The target was the HIT domain-containing protein from Acidilobus; the binder was a 73-residue minibinder.

Target sequence: MQGGDAFCRISRGEERAHVAYGDDKVMIILDRSPICRAHMLVISRDHYESVDRAPPDVVSRAFVVAAAAARYLRERLKAPGVNIVTNSGAQAGQAVFHFHVHVIPRWEDCPPPVFSDEGTNISRVARRHRLTEDEAREVLSDLSGLPDFIKVYVGVSNG
Starting binder sequence: SRRERELRRRLRALAEEAFRFFRENAGNGDPDGRVDAYYESLVRRFEALADEFPEFARYVARVFVERFGFISI

Here is the predicted structure of the unmutated complex.
Amino acid sequence: MQGGDAFCRISRGEERAHVAYGDDKVMIILDRSPICRAHMLVISRDHYESVDRAPPDVVSRAFVVAAAAARYLRERLKAPGVNIVTNSGAQAGQAVFHFHVHVIPRWEDCPPPVFSDEGTNISRVARRHRLTEDEAREVLSDLSGLPDFIKVYVGVSNG
Amino acid sequence: SRRERELRRRLRALAEEAFRFFRENAGNGDPDGRVDAYYESLVRRFEALADEFPEFARYVARVFVERFGFISI
């Protein structure tokens, strides 16, 4: 059903994306409409509908890579926090049916949604902006050390 | 209450419409900006519901975050 989705095309080199890392099972790309600066997606190279349909070795690689990316964000880029999220099924918010894991840095000016006395401001909690080419270049520059960091962190000698 | 039940029905209908739209359109690269425009419209529609049901505004915002806060578009 989903072998023609955008992540499949990106994995095959048929559609452009801002790629931060790649190995034999997964890639990291920048989200095209990031929630916060440097919002990354760890996508499976082969098509699997969701986390619960992907083989264990792909799931394991995706989450180890996501964890390494989060550590890089925390330690090298000084992100105060990171969300790691994957959605399975439309009811959980899945819209692209190709297994991917969000890695979302939570900078001081990009906190997670908070309900407060002003916590009904949906526009604030829903903030997203289309990533410009200039922004992507700056983010990828900040992430230039990420591939080597992932290889060391996860011990992937052939990745 | 009757207002709460009415709000829940409207939120469910809106969410089902939105999931259908994103399922059909989000995985295609968005060449016309249609998905971005729909997302912005969806935010405004949730805001309008929060304005119409101010006693449940926090709940409306929570539904948006839980259903769409991490959606790929």
């Amino acid at each position: 059903m989903q072998g023609g989705d955008a992540f499949c095309r990106i994995s095959r080199g048929e559609e452009r994306a801002h790629v931060a890392y790649g190995d034999d099972k997964v890639m990291i790309i920048l989200d095209r409409s990031p929630i916060c600066r440097a919002h990354m997606l760890v996508i499976s190279r082969d098509h699997y509908e969701s986390v619960d349909r992907a083989p264990p070795d792909v799931v394991s690689r995706a989450f180890v890579v996501a964890a390494a990316a989060a550590r890089y964000l925390r330690e090298r880029l000084k992100a105060p926090g990171v969300n790691i999220v994957t959605n399975s099924g439309a009811q959980a918010g899945q819209a692209v049916f190709h297994f991917h894991v969000h890695v979302i840095p939570r900078w001081e000016d990009c906190p997670p949604p908070v309900f407060s006395d002003e916590g009904t401001n949906i526009s604030r909690v829903a903030r997203r902006h289309r990533l410009t080419e200039d922004e992507a270049r700056e983010v990828l520059s900040d992430l230039s050390g990420l591939p080597d960091f992932i290889k060391v962190y996860v011990g992937v000698s052939n990745g | 209450s009757r207002r709460e039940r009415e709000l829940r029905r409207r939120l469910r209908a809106l969410a089902e419409e939105a999931f259908r739209f994103f399922r059909e359109n989000a995985g295609n690269g968005d060449p016309d900006g249609r998905v971005d425009a729909y997302y912005e419209s969806l935010v405004r529609r949730f805001e309008a519901l929060a304005d119409e049901f101010p006693e449940f505004a926090r709940y409306v915002a929570r539904v948006f975050v839980e259903r769409f806060g991490f959606i790929s578009i």

All structures and outcomes reported here were computed, not measured.

## Variant 1: position 71

The starting design served as the first current lead. This variant carried threonine in place of Ile71, a loop residue near the binder's C-terminus. Ile71 packed against Ala95 of the target, and its backbone hydrogen-bonded to target Arg128.

Predicted affinity was essentially unchanged, and the current lead stayed as it was. Thr71 kept both contacts, and its side chain added a hydrogen bond to the backbone of target Gly93. The preserved contacts probably explain why so little changed: the side chain was swapped, but the backbone bond did not depend on it.

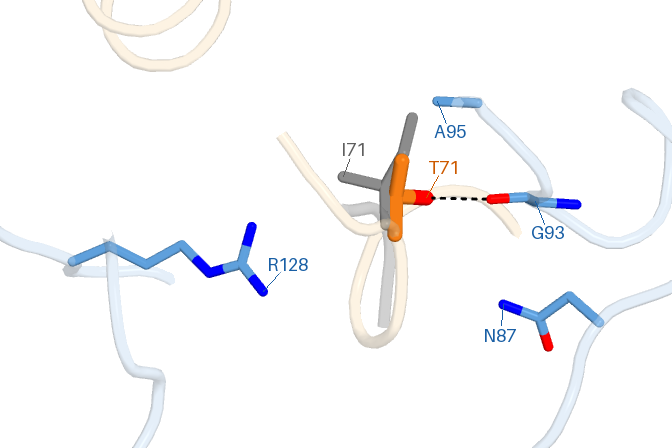
Threonine in place of Ile71, with the old side chain in gray, the new one in orange and target residues Asn87, Gly93, Ala95 and Arg128 in blue. The close-ups each come from a single predicted structure, whose polar contacts are dashed; the description keeps to bonds found in a majority of the models.

## Variant 2: positions 39 and 71

Two mutations were made to the starting design: arginine in place of Tyr39, on helix 2, and methionine in place of Ile71. The Tyr39 side chain hydrogen-bonded to the backbone of target Ala126 and lay against target Arg128. Ile71 had the contacts described above.

This variant neither outperformed nor underperformed the current lead in silico, so nothing was carried forward. Arg39 kept the bond to Ala126 and still lay along Arg128, although the two share a positive charge. Met71 touched target Gly93 as well as Ala95. Elsewhere, binder Ser72 lost its hydrogen bonds to target His100 and His102 and formed one to target Asp31. Gains and losses may have roughly cancelled.

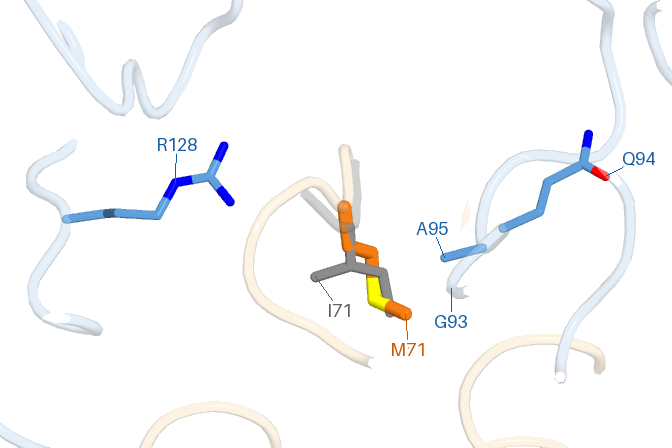
Methionine in place of Ile71, shown with target residues Gly93, Gln94, Ala95 and Arg128.

## Variant 3: positions 57, 58 and 73

Three mutations were combined: proline in place of Ala57, serine in place of Arg58 and leucine in place of Ile73. Ala57 and Arg58 sit in the loop before helix 3. Ala57 packed against target Thr120, and the Arg58 side chain hydrogen-bonded to the backbone of target Ser116. Ile73, the last residue, rested on target Ser33 and Arg128.

The variant was a better predicted binder than the current lead and replaced it, so Pro57, Ser58 and Leu73 were carried forward. Pro57 packed on target Asp117 and paired backbone to backbone with Thr120. Ser58 kept the bond to Ser116, added bonds to both the backbone and side chain of Thr120, and touched target Phe115. Leu73 had the same contacts as Ile73. The denser bonding around Thr120 is a likely contributor, but the three mutations were not separated.

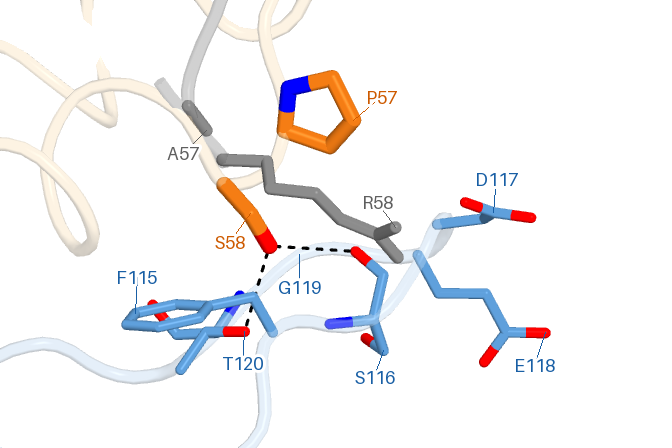
Proline in place of Ala57 and serine in place of Arg58, shown with target residues Phe115 to Thr120.

## Variant 4: positions 69 and 72

Glutamate was placed at Gly69 and threonine at Ser72, both in the C-terminal loop. Gly69 made only marginal contact with target Ile35 and Arg128. Ser72 hydrogen-bonded to target His100 and His102 and packed on His100.

The pair was predicted to stabilize the complex relative to the current lead, and Glu69 and Thr72 were carried forward. Glu69 formed a salt bridge with target Arg106 and packed on Pro113. Thr72 kept both histidine bonds and also reached target Val96. The new pairing of opposite charges plausibly helped, as may the extra methyl group of threonine; their shares cannot be told apart.

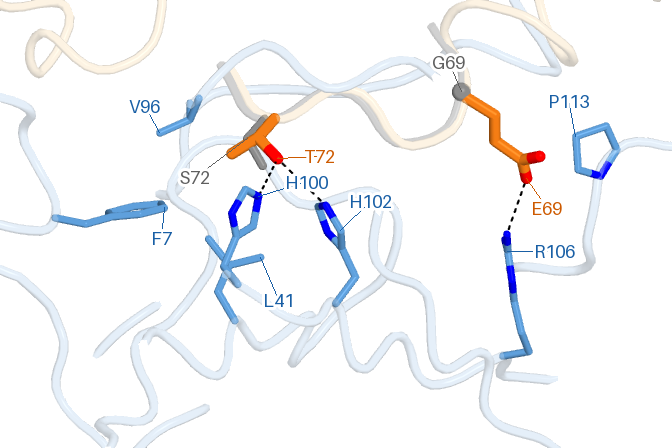
Glutamate in place of Gly69 and threonine in place of Ser72, shown with target residues Phe7, Leu41, Val96, His100, His102, Arg106 and Pro113.

## Variant 5: position 61

A single mutation put isoleucine in place of Ala61, on helix 3. Ala61 packed against target Phe115, Thr120 and Ile122.

Predicted affinity was much lower than that of the current lead, which was retained. Ile61 kept all three contacts and gained target Val125, yet binder Ser58 lost its bond to the backbone of Thr120, and the backbones of binder Asn28 and Gly29 lost theirs to target Arg9 and Arg32. The larger side chain may have crowded a tight spot, costing more than its added contact returned.

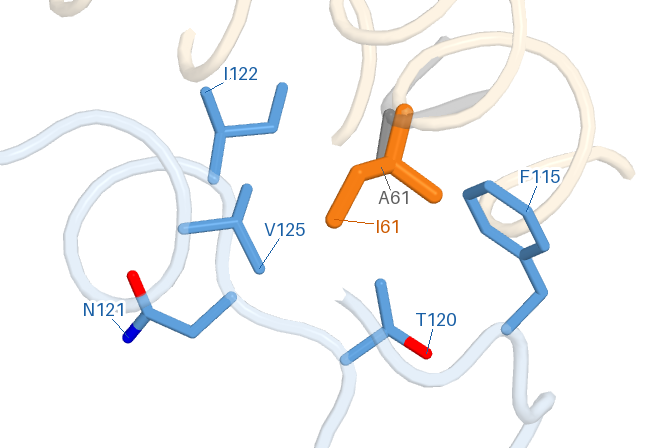
Isoleucine in place of Ala61, shown with target residues Phe115, Thr120, Asn121, Ile122 and Val125.

## Variant 6: positions 60 and 72

Tryptophan replaced Val60, on helix 3, and histidine replaced Thr72. Val60 packed on target Ile122; Thr72 touched Val96 and His100 and hydrogen-bonded to His100 and His102.

The variant markedly underperformed the current lead in silico and was set aside. The binder settled in a shifted position on the target. Trp60 held no lasting contact, while His72 left the two target histidines for Ala95 and a backbone bond to Arg128. Both substitutions were much larger than the residues they replaced, and one or both may not have fitted the original arrangement.

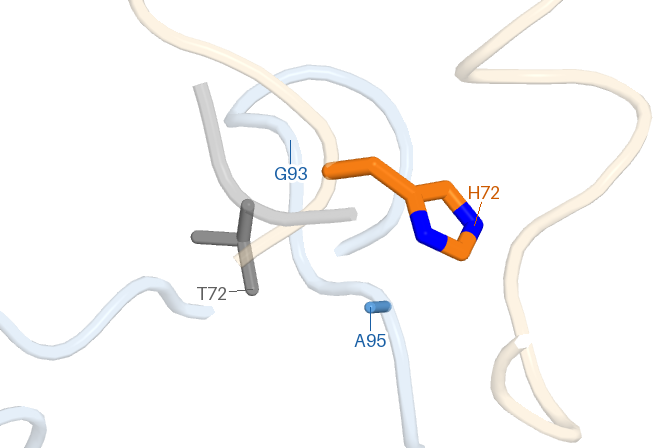
Histidine in place of Thr72, with the old binder laid onto the new pose and target residues Gly93 and Ala95 shown.

## Variant 7: position 61

Here phenylalanine took the place of Ala61, with the same starting contacts to target Phe115, Thr120 and Ile122.

It was a poorer predicted binder, and Ala61 was kept. Phe61 reached target Pro113 and Val125 but no longer packed on Phe115. Binder Ser58 lost both its hydrogen bonds to Thr120, and Pro57 lost its contact with Asp117. As with isoleucine, added bulk seems to have disturbed the neighboring loop.

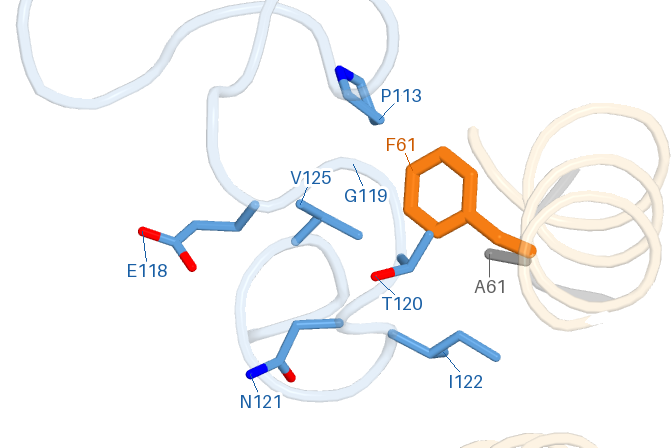
Phenylalanine in place of Ala61, shown with target residues Pro113, Glu118 to Ile122 and Val125.

## Variant 8: position 58

Valine was introduced in place of Ser58. The serine packed on target Phe115, and its side chain hydrogen-bonded to the backbones of Ser116 and Thr120 and to the Thr120 side chain.

The variant was predicted to destabilize the complex, leaving the current lead in place. Val58 still packed on Phe115, and on Ser116 too, but every hydrogen bond from this side chain was gone. The likely reason is polarity: valine is similar in size to serine but cannot hydrogen-bond through its side chain.

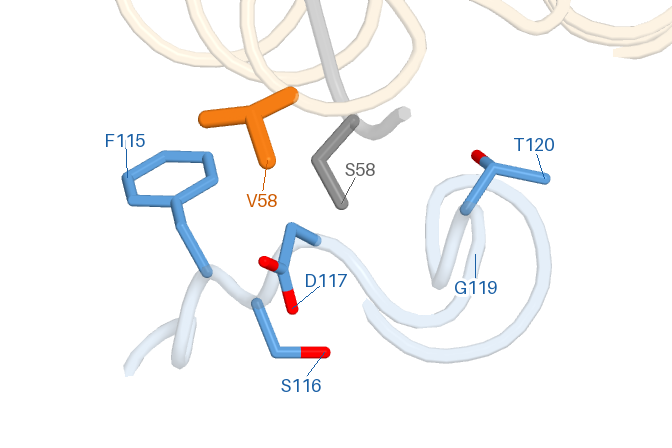
Valine in place of Ser58, shown with target residues Phe115, Ser116, Asp117, Gly119 and Thr120.

## Variant 9: position 46

This variant had valine in place of Phe46, on helix 2. In the current lead, Phe46 only grazed target Ile122.

Predicted affinity fell by a large margin, and Phe46 was retained. Val46 grazed Ile122 in the same way, so the direct contact does not explain the drop. Backbone bonds from binder Asn28 and Gly29 were lost, while binder Glu47 gained contacts with target Ser123. The loss of aromatic bulk may matter in ways these contacts do not show.

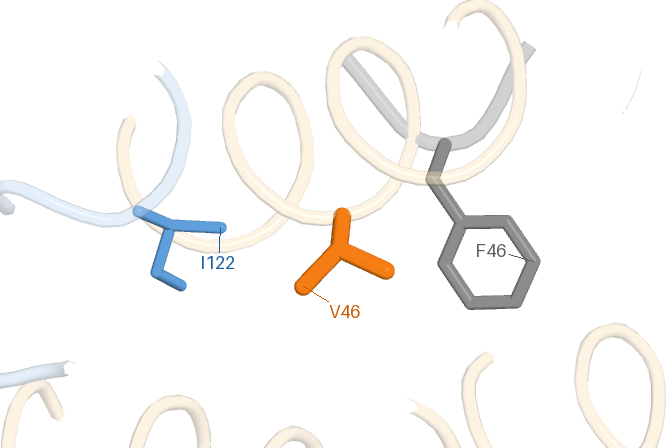
Valine in place of Phe46, shown with target residue Ile122.

## Variant 10: positions 57 and 61

Glutamate replaced Pro57 and tryptophan replaced Ala61. Pro57 packed on target Asp117 and Glu118, and Ala61 on Phe115, Thr120 and Ile122.

The pair underperformed the current lead in silico and was not carried forward. Glu57 made only faint contact with target Glu118, Gly119 and Thr120. Trp61 touched the same three residues as alanine had, and binder Ser58 lost its bond to the Thr120 backbone. Lost proline packing and excess bulk at position 61 are both plausible causes, and the variant does not separate them.

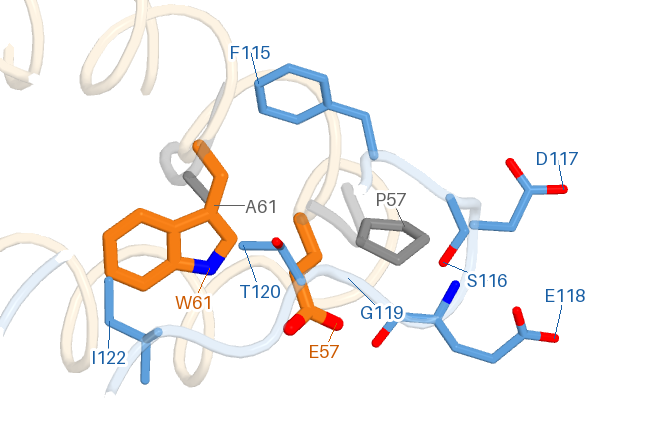
Glutamate in place of Pro57 and tryptophan in place of Ala61, shown with target residues Phe115 to Thr120 and Ile122.

## Variant 11: positions 57 and 64

Glutamate again replaced Pro57, now with tyrosine in place of Phe64, on helix 3. Phe64 packed on target Ile122 and Ala126.

This was a far poorer predicted binder than the current lead, which stood. Glu57 was left with a slight touch on Thr120. Tyr64 kept its two contacts and added Val125, and binder Asp30 and Asp36 formed new salt bridges with target Arg32. Those gains did not offset the damage, to which the lost proline packing may have contributed.

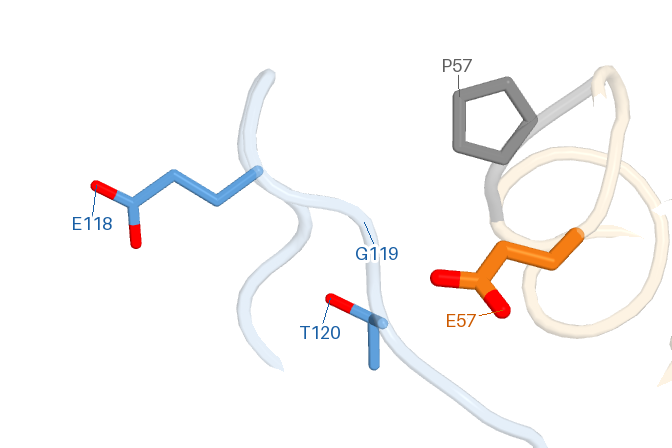
Glutamate in place of Pro57, with the old binder laid onto the new pose and target residues Glu118, Gly119 and Thr120 shown.

## Variant 12: position 62

Valine was substituted for Arg62, a helix 3 residue that packed on target Phe115.

Predicted affinity was lower, and Arg62 was kept. Val62 also packed on Phe115, and binder Glu47 even gained contacts with target Ile122 and Ser123; the one listed loss was the contact between binder Ala26 and target Ala95. The contacts do not account for the result.

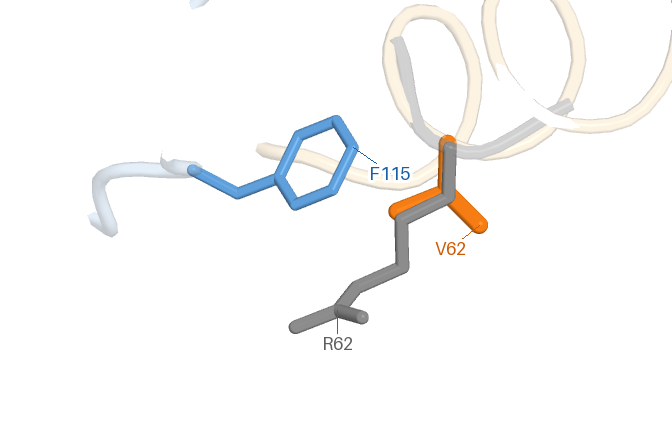
Valine in place of Arg62, shown with target residue Phe115.

## Variant 13: positions 19, 27 and 65

Three mutations were made together: methionine in place of Phe19 and phenylalanine in place of Gly27, both on helix 1, and tyrosine in place of Val65, on helix 3. Phe19 lightly touched target Ala90 and Gly93. Gly27 paired backbone to backbone with target Ala6, and Val65 packed on Pro113, Phe115 and Val125.

The combination was predicted to destabilize the complex, and none of it was carried forward. Met19 packed on Gly93, and Tyr65 kept all of valine's contacts. Phe27 packed on Ala6, Phe7 and Arg32, but the backbone pairing with Ala6 was lost, as were the neighboring backbone bonds from binder Asn28 and Gly29. A bulky side chain where glycine had none may have upset that pairing, though the other two mutations could also have contributed.

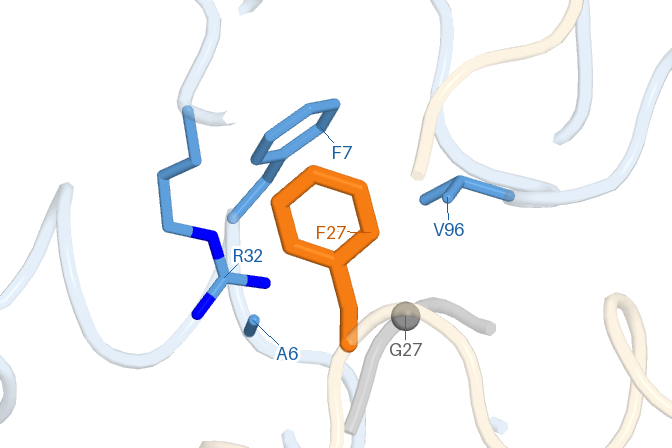
Phenylalanine in place of Gly27, shown with target residues Ala6, Phe7, Arg32 and Val96.

## Variant 14: positions 62 and 67

Alanine replaced both Arg62 and Arg67, on helix 3. Arg62 packed on target Phe115, while Arg67 only brushed Gln91 and Gly93.

The double mutation greatly underperformed in silico, and both arginines stayed. Neither alanine held a lasting contact with the target, and binder Ser58 lost its bonds to the backbones of Ser116 and Thr120. The short side chains probably could not reach what the arginines had reached; which loss mattered more is unknown.

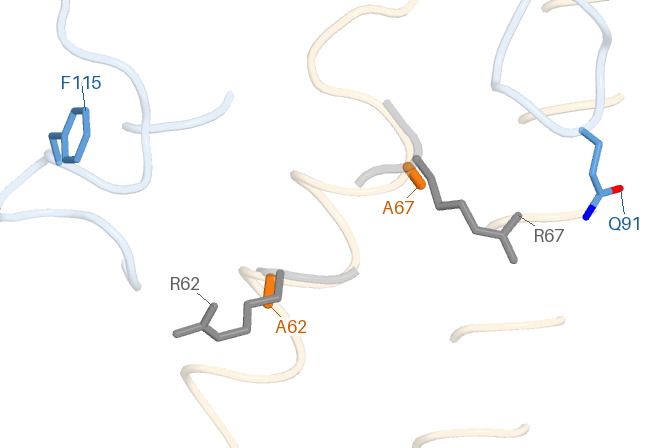
Alanine in place of Arg62 and Arg67, shown with target residues Gln91 and Phe115.

## Variant 15: positions 40, 57 and 72

Alanine replaced Glu40, histidine replaced Pro57 and serine replaced Thr72. Glu40, on helix 2, had no lasting contact with the target. Pro57 packed on Asp117 and Glu118, and Thr72 contacted Val96, His100 and His102.

Predicted affinity was much lower, and the current lead was unchanged. His57 barely met target Gly119 and Thr120. Ser72 kept both histidine bonds but lost Val96, consistent with its missing methyl group. Binder Tyr39 also lost its bond to the Ala126 backbone. Weaker packing at positions 57 and 72 may have contributed, but the effects cannot be divided.

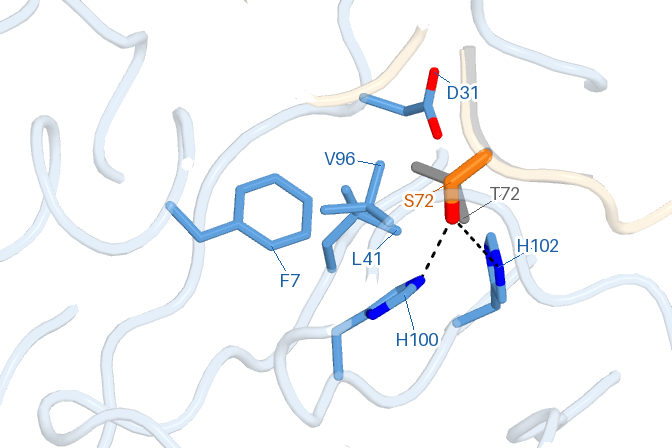
Serine in place of Thr72, shown with target residues Phe7, Asp31, Leu41, Val96, His100 and His102.

## Variant 16: positions 26 and 73

Glycine took the place of Ala26, on helix 1, and isoleucine that of Leu73. Ala26 packed on target Ala95. Leu73 packed on Ser33 and Arg128, with a backbone bond to Arg32.

This was a poorer predicted binder than the current lead, so both residues were kept. Ile73 reproduced leucine's contacts, whereas Gly26 had only a marginal touch on target Val96. Binder Asp30 and Asp36 gained salt bridges with Arg32, while Tyr39 lost its bond to Ala126. The missing methyl group at position 26 is one possible cause, though not an isolated one.

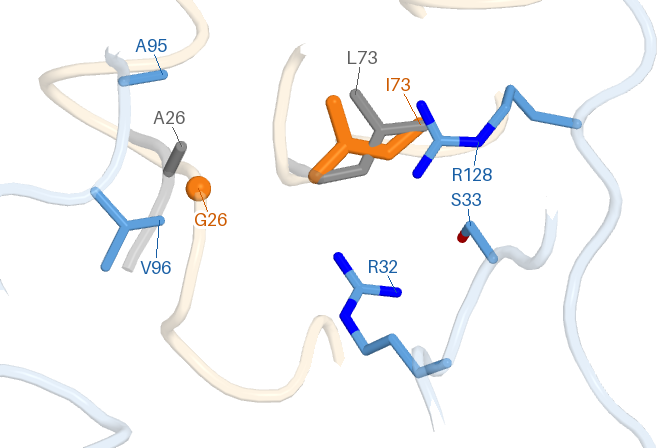
Glycine in place of Ala26 and isoleucine in place of Leu73, shown with target residues Arg32, Ser33, Ala95, Val96 and Arg128.

## Variant 17: position 36

One mutation placed tryptophan at Asp36, on helix 2. The aspartate formed a salt bridge with target Arg130 and a hydrogen bond to Ser33.

The variant outperformed the current lead in silico and took its place, carrying Trp36 forward. Trp36 packed across target Ser33, Arg128, His129 and Arg130. Binder Glu47 gained contacts with Asn121 and Ile122, although Tyr39 lost its bond to Ala126. The broad aromatic surface probably more than made up for the lost charge pairing.

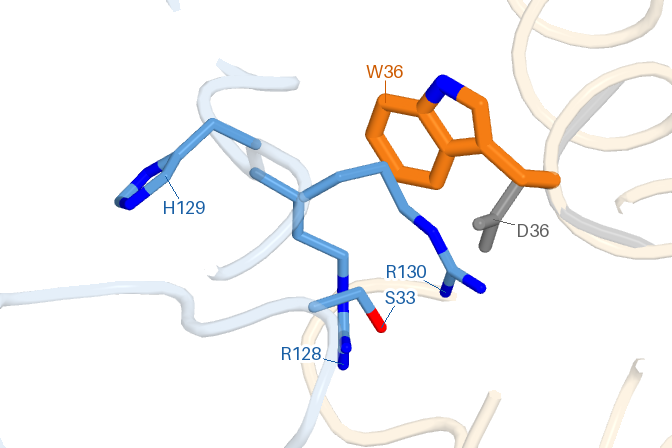
Tryptophan in place of Asp36, shown with target residues Ser33, Arg128, His129 and Arg130.

## Variant 18: position 39

Threonine replaced Tyr39, which packed on target Arg128 in the current lead.

The mutation was predicted to destabilize the complex strongly, and Tyr39 was retained. Thr39 made no lasting contact with the target, and binder Trp36 lost its contact with Ser33. Threonine is probably too short to reach Arg128, which both tyrosine and the earlier arginine had managed.

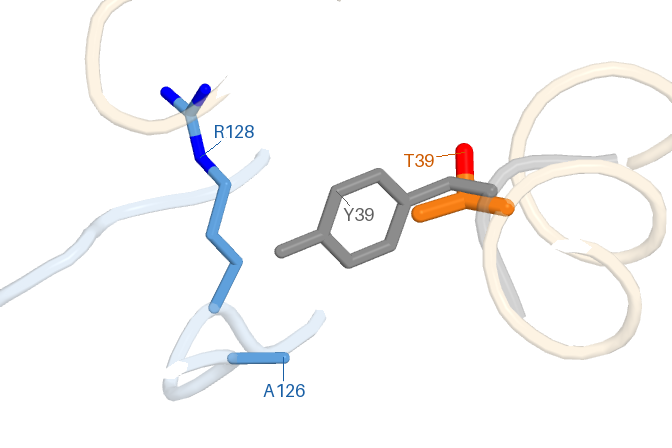
Threonine in place of Tyr39, shown with target residues Ala126 and Arg128.

## Variant 19: positions 36 and 72

Aspartate was put back in place of Trp36, together with leucine in place of Thr72. Trp36 packed on Ser33, Arg128, His129 and Arg130; Thr72 packed on Val96 and His100 and bonded to His100 and His102.

Predicted affinity was far lower than that of the current lead. Asp36 recovered the salt bridge with Arg130. Leu72 packed on target Phe7, Leu41, Val96, His100 and His102, but could not hydrogen-bond through its side chain. Losing those bonds and the tryptophan surface may both have counted.

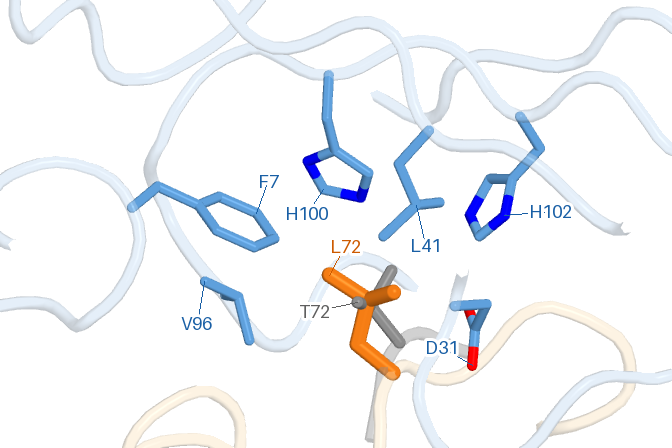
Leucine in place of Thr72, shown with target residues Phe7, Leu41, Val96, His100 and His102, and Asp31 nearby.

## Final design

The best design overall was the one from variant 17, with Trp36, Pro57, Ser58, Glu69, Thr72 and Leu73. It was a far better predicted binder than the starting design.

Final binder sequence: SRRERELRRRLRALAEEAFRFFRENAGNGDPDGRVWAYYESLVRRFEALADEFPEFPSYVARVFVERFEFITL

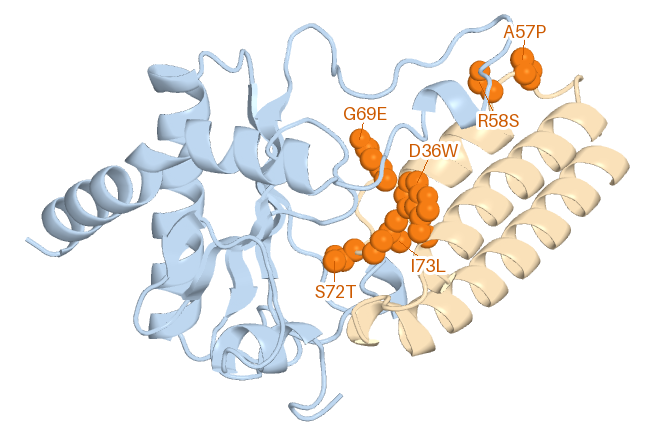
The whole final complex, with the target in pale blue, the binder in pale orange and the side chains that differ from the start as orange spheres.

## What this target wants from a binder

The predictions favored a broad aromatic side chain at position 36, lying over target Ser33 and the Arg128 to Arg130 stretch. Beside it, position 39 needed enough length to reach Arg128: tyrosine served, arginine was tolerated in the starting design, and threonine was not.

In the loop before helix 3, a small hydroxyl side chain at position 58 suited the hydrogen bonds around target Ser116 and Thr120, and valine there cost predicted affinity. Proline at 57 was part of a favorable set, and every variant that replaced it did worse, though always alongside other mutations. Position 61 favored alanine, with larger side chains best avoided. Phe46 and Arg62 were also worth keeping, for reasons the contacts leave unclear.

In the C-terminal loop, threonine at 72 combined bonds to target His100 and His102 with packing on Val96, and glutamate at 69 paired with Arg106. Support for both is shared with accompanying mutations. Position 71 was tolerant, with its backbone bond to Arg128 surviving each change. On helix 1, the predictions gave no support for bulk at Gly27 or for trimming Ala26, though neither was tested alone.